# Fitting a nanobody to a Sphingopyxis DUF6894 protein

The starting design is a 126-residue nanobody that rests its three binding loops, CDR1 to CDR3, against the DUF6894 domain-containing protein from Sphingopyxis. All structures and outcomes here come from computed predictions, not from measurements of binding.

Target sequence: MPRFFFHLFDGAEEIDAQGSELDDDASALREAIRFGGGLLRDDPDMLVRDQGLRINVTDESGELNCALIVQIVDAKWRPPPGG

Starting nanobody: QVQLQESGGGLVQPGGSLRLSCAASGFLFNSGFMYWVRQAPEKGLEWVSTIRLSTDRTYYKDSVKGRFTVSRDNAKNTLYLQMNSLKPEDAAQYYCAKRKGPFSFSGDFDEANLYRGQGTQVTVSS

Residues are numbered sequentially along each chain, without an antibody scheme. The binder's G32, R52 and S54 converge on target E14 in an acidic loop, where R52 also pairs with D10. In CDR3, P102 and F103 lie against target strand residues F6 and L8 and helix residues E31 and F35. Binder F105 sits farther along that helix, beside L39 and D42.

Each variant is made from the best design so far, called the template, and compared with it.

## CDR3 along the target helix

Binder G101 grazes target G19 and S20, while F103 leans on L8 and F35. What happens with G101R and F103A together?

Predicted affinity increases greatly, and this variant becomes the template. The new side chains make only light contact, R101 with target S20, E21 and L22, and A103 with F35 and L39. However, binder F33 now meets target L39, S104 meets G38, and F105 gains a backbone hydrogen bond to D42. Removing a bulky ring may let the neighbors settle closer, though neither change is tested alone.

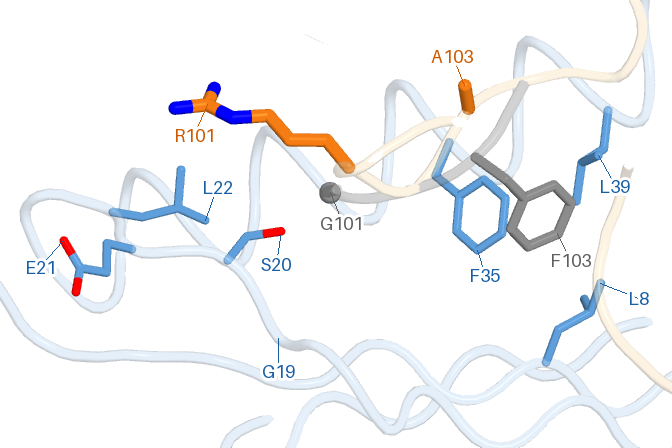
F103A and G101R near target L8, S20, F35 and L39, with old side chains gray, new ones orange and target residues blue. Here and below, any dashes link polar atoms that lie close in one sampled model; the text counts only contacts that most of the models share.

Binder G107 only brushes target R41. How does G107R fare?

Predicted affinity decreases, so the template stays. R107 presses against target R41, and bringing two positive charges together without a compensating partner probably costs more than the contact earns.

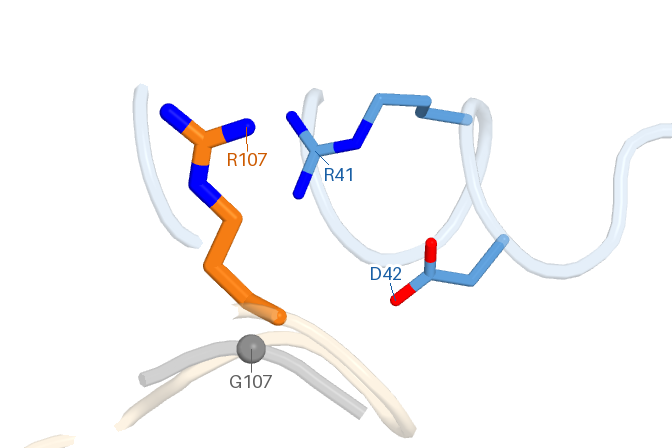
G107R beside target R41 and D42.

Binder R101 skims target S20 to L22, and F105 contacts L39, D42, D43 and M46. What comes of combining R101S with F105Y?

The pair is predicted to destabilize the complex severely and is dropped. S101 just reaches target S20, while Y105 packs against D42 alone and lacks the backbone hydrogen bond. The shrunken contact may explain the loss, but either change could cause it.

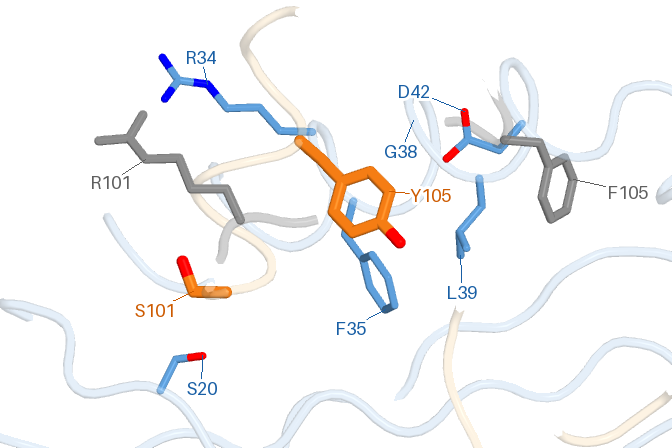
F105Y and R101S near target S20, F35, L39 and D42, with the old binder overlaid on the new pose.

Binder S104 touches target G38 and hydrogen-bonds to D42, with G107 still at the edge of R41. What if S104D accompanies G107R?

Predicted affinity increases, and both changes enter the template. R107 remains near target R41 but now forms a salt bridge with D42, while D104 lightly touches E31. Since G107R alone is unfavorable, S104D makes the difference in this pairing, perhaps by shifting the loop and freeing D42 for the arginine.

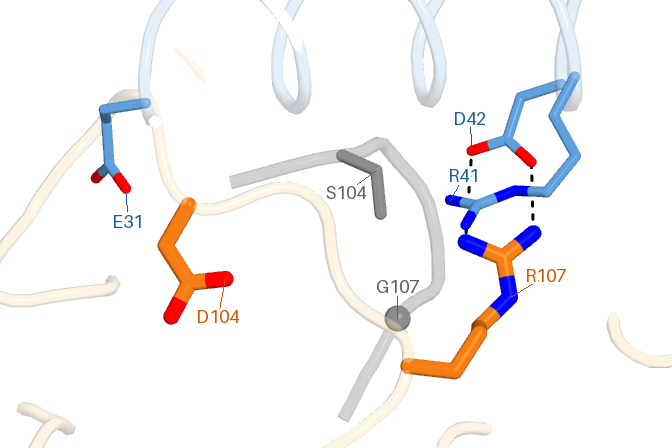
S104D and G107R near target E31, R41 and D42, with the old binder overlaid on the new pose.

Binder F105 now covers target F35, G38, L39 and D42, with a backbone hydrogen bond to R41, whereas L114 has no lasting contact. What do F105Y and L114F do?

They are predicted to stabilize the complex, and both are carried forward. Y105 keeps the same packing and hydrogen-bonds to target D42 in place of R41, while F114 stays off the interface. Tyrosine plausibly suits a patch that is partly greasy and partly polar, though F114 could contribute indirectly. The earlier loss with F105Y involves a different template and partner change.

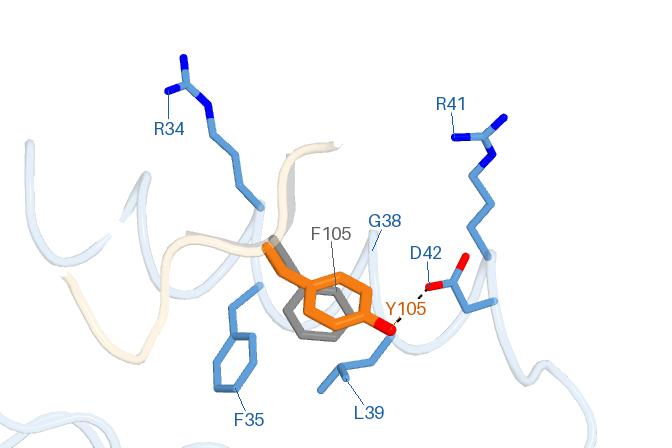
F105Y among target F35, G38, L39, R41 and D42.

## The acidic loop and the charged rim

Binder S31 grazes target E14, and R101 now rests on S20 and forms a salt bridge with E31. How does the complex respond to S31H with R101S?

Predicted affinity decreases sharply, leaving the template as it is. H31 packs against target E14 and S101 hydrogen-bonds to S20, but the salt bridge disappears. Binder K100 and P102 also let go of target Q18, suggesting that the long arginine helps position this stretch of CDR3.

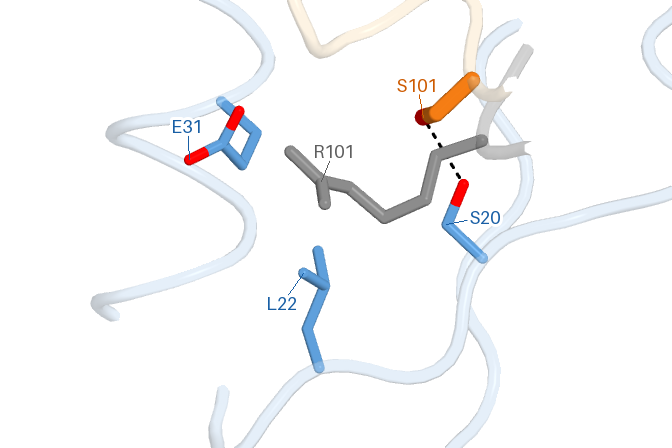
R101S near target S20, L22 and E31.

Binder R52 pairs with target D10 and E14, while Y105 lies along the helix from F35 to D42. What follows from R52Q and Y105T?

This variant is predicted to destabilize the complex greatly and is set aside. Its placement is too uncertain for contacts to be read. Glutamine cannot form salt bridges and threonine covers far less surface than tyrosine, so two anchors may be weakened at once.

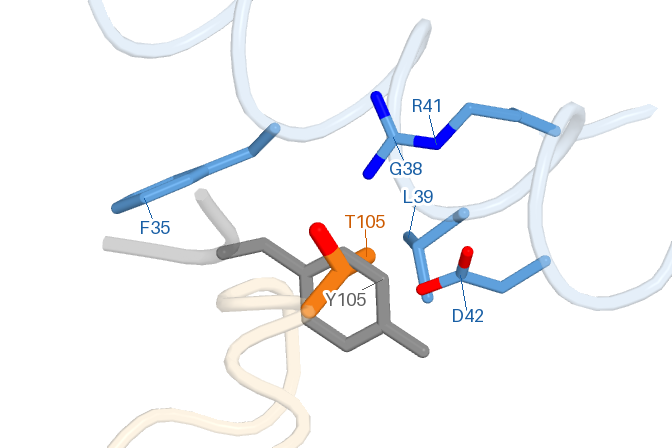
Y105T with target F35, G38, L39 and D42.

Binder R57 lies against target R49, and R107 sits near R41 while pairing with D42, so each arginine faces a like charge. What is the effect of R57E with R107K?

Predicted affinity decreases steeply, and neither change is kept. No reliable binding geometry emerges to explain why. Glutamate might be expected to complement target R49, but the nearby surface is also acidic, and lysine may not reproduce arginine's hydrogen bonding.

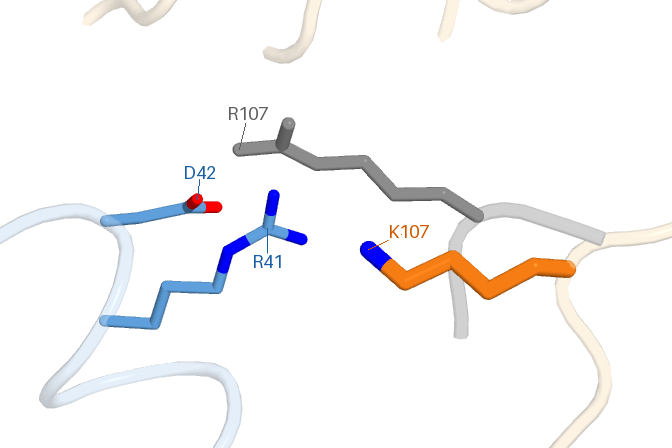
R107K near target R41 and D42, with the variant overlaid on the template's pose.

Binder F33 touches target F35 and L39, and R107 has its salt bridge to D42. Where do F33M and R107E lead?

They lead to a large decrease in predicted affinity, and the template holds. The variant cannot be placed with confidence. Glutamate could repel target D42 despite the neighboring R41, and flexible methionine may fit the helix less well than a flat ring.

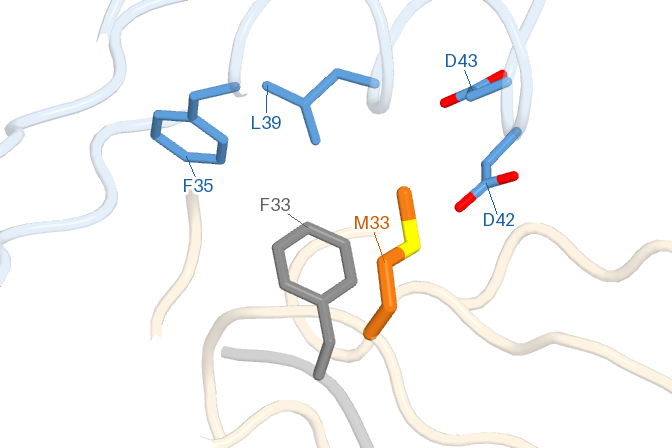
F33M with target F35, L39, D42 and D43.

## The hydrophobic patch around target F35

Binder S54 hydrogen-bonds to target E14, and A103 nestles against F6, E31 and F35. How are S54N and A103M received?

Together they are predicted to destabilize the complex markedly, so both are discarded. N54 keeps a bond to target E14 and adds one to the E13 backbone, while M103 reaches F6, E14, D16 and F35. These added contacts do not explain the loss. Methionine may crowd the loop, since binder P102 leaves target D16 and binder D104 approaches the like-charged E31.

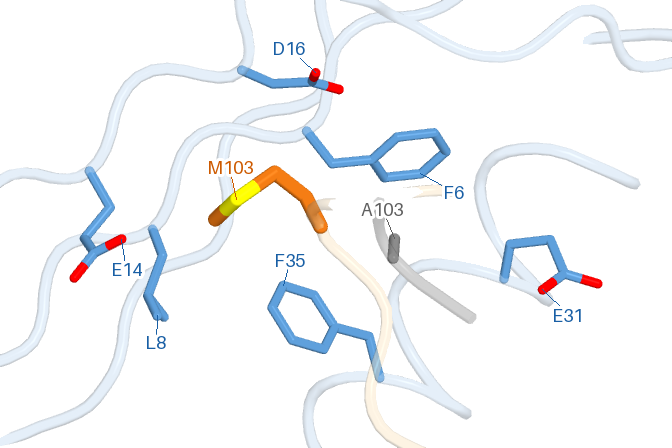
A103M among target F6, E14, D16, E31 and F35.

With binder R57 against target R49, and Y105 covering the helix and bonding to D42, what do R57D and Y105L bring?

Predicted affinity decreases substantially, and the template is unchanged. There is no dependable pose to inspect. Leucine is hydrophobic but lacks tyrosine's ring and hydroxyl, and an acid at binder position 57 may again be a poor match for the acidic surroundings.

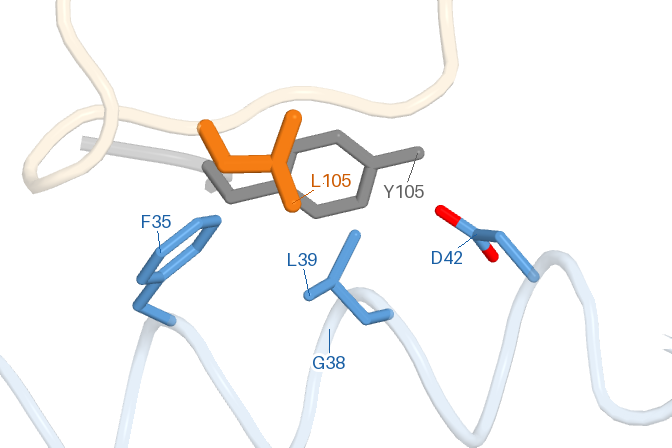
Y105L with target F35, G38, L39 and D42.

Binder S54 and Y105 hydrogen-bond to target E14 and D42, respectively. What happens when S54G and Y105F remove both hydroxyls?

The pair is predicted to destabilize the complex strongly and is not retained. G54 has no lasting target contact. F105 preserves the helix packing but trades the D42 bond for a backbone bond to R41. The two lost hydrogen bonds are a likely cause, although their shares cannot be separated.

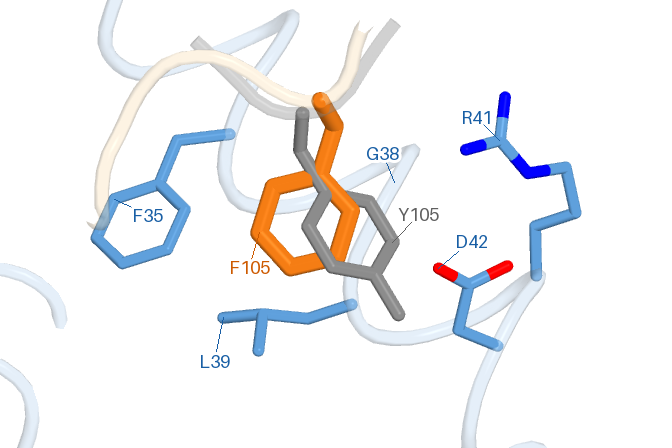
Y105F among target F35, G38, L39, R41 and D42.

Binder P102 sits on target D16 and Q18. What does P102L do by itself?

Predicted affinity increases, and L102 joins the template. It touches target E14, D16 and F35, while binder R52 gains packing against E14 and binder F33 loses its contact with F35. Leucine probably helps by spanning the gap between the acidic loop and the hydrophobic helix face, and release from proline's rigid backbone may also contribute.

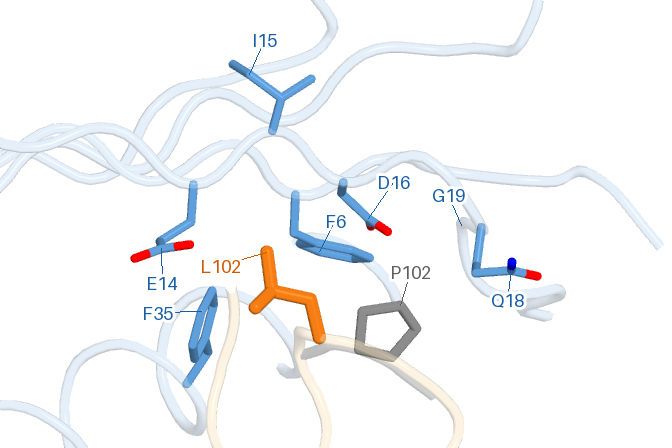
P102L near target E14, D16, Q18 and F35.

Binder S31 lightly touches target E14, and Y105 covers F35, G38, L39 and D42. How does a variant with S31M and Y105D compare?

Its predicted affinity decreases greatly, so it is left behind. No trustworthy pose is found. Aspartate would remove the aromatic surface and put a negative charge near target D42, making it the likelier culprit, though S31M is not tested separately.

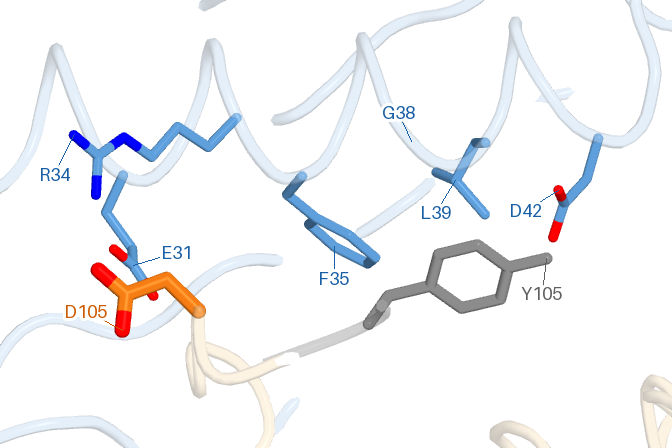
Y105D near target F35, G38, L39 and D42, with the variant overlaid on the template's pose.

Binder R101, though near target R3, bonds to the G19 backbone and rests on S20, while L102 spans E14, D16 and F35. What results from R101S with L102H?

The changes are predicted to destabilize the complex considerably, and the template stands. S101 only skims target Q18 and S20. H102 keeps D16 and F35 and bonds to the F6 backbone, but loses E14. Every variant containing R101S fares much worse, which suggests that arginine's reach matters, although another change always accompanies it.

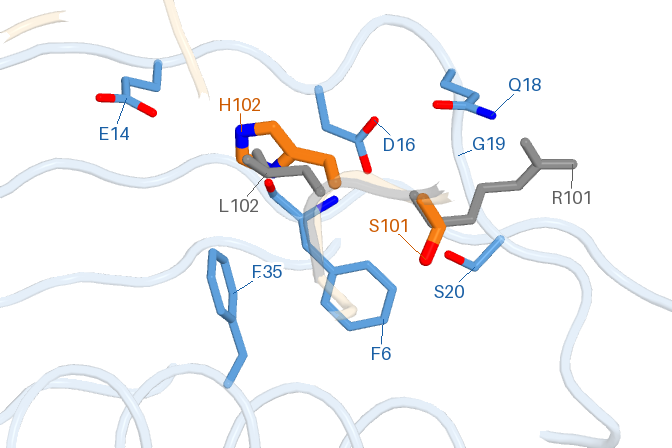
L102H and R101S near target F6, D16, G19, S20 and F35.

Binder N30 makes no persistent target contact, and A103 fits against F6 and F35. What about N30D with A103P?

Predicted affinity decreases by a wide margin, and neither is adopted. D30 remains off the interface, P103 retains only target F35, and binder R52 and L102 lose their packing against E14. Proline may distort the loop, while the extra acid could be unwelcome near a negatively charged target.

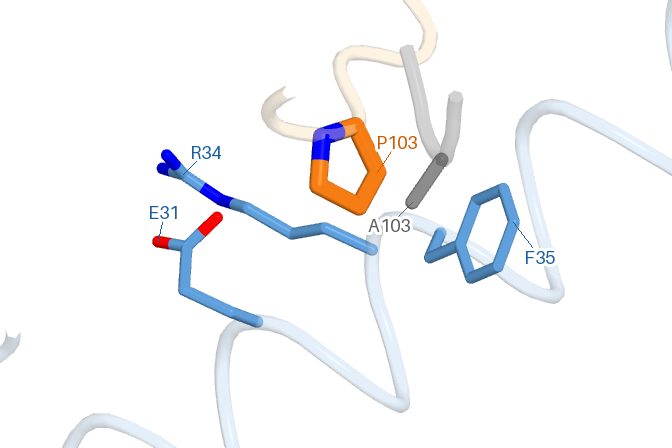
A103P near target E31, R34 and F35, with the old binder overlaid on the new pose.

## The whole interface

The best design overall carries G101R, P102L, F103A, S104D, F105Y, G107R and L114F, all in CDR3. Its predicted affinity is far higher than that of the starting design, and its interface is modelled with confidence.

Final nanobody: QVQLQESGGGLVQPGGSLRLSCAASGFLFNSGFMYWVRQAPEKGLEWVSTIRLSTDRTYYKDSVKGRFTVSRDNAKNTLYLQMNSLKPEDAAQYYCAKRKRLADYSRDFDEANFYRGQGTQVTVSS

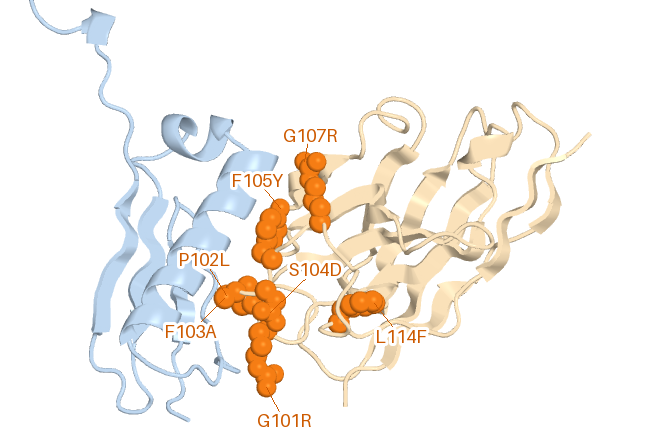
The final complex, with the target pale blue, the binder pale orange and side chains that differ from the start as orange spheres.

The predictions favor a binder that holds both the target's acidic loop and its neighboring helix. At the loop, they favor keeping binder R52 for salt bridges to target D10 and E14, with S54 and the G32 backbone hydrogen-bonding to E14. In CDR3, they favor a long arginine at 101 reaching target G19 and S20, a leucine at 102 reaching F35, and a small alanine at 103 against F6 and F35. Along the helix, they favor aromatic side chains at binder positions 33 and 105, with tyrosine at 105 also bonding to target D42. Arginine at 107 is favored alongside binder D104, where it too can pair with D42.

The predictions disfavor variants with serine at binder position 101, bulk or proline at 103, a nonaromatic residue at 105, or an acid at 57 or 107, even though target arginines lie nearby. Most of this evidence comes from paired changes, so these preferences are firmer for the combinations than for any single residue.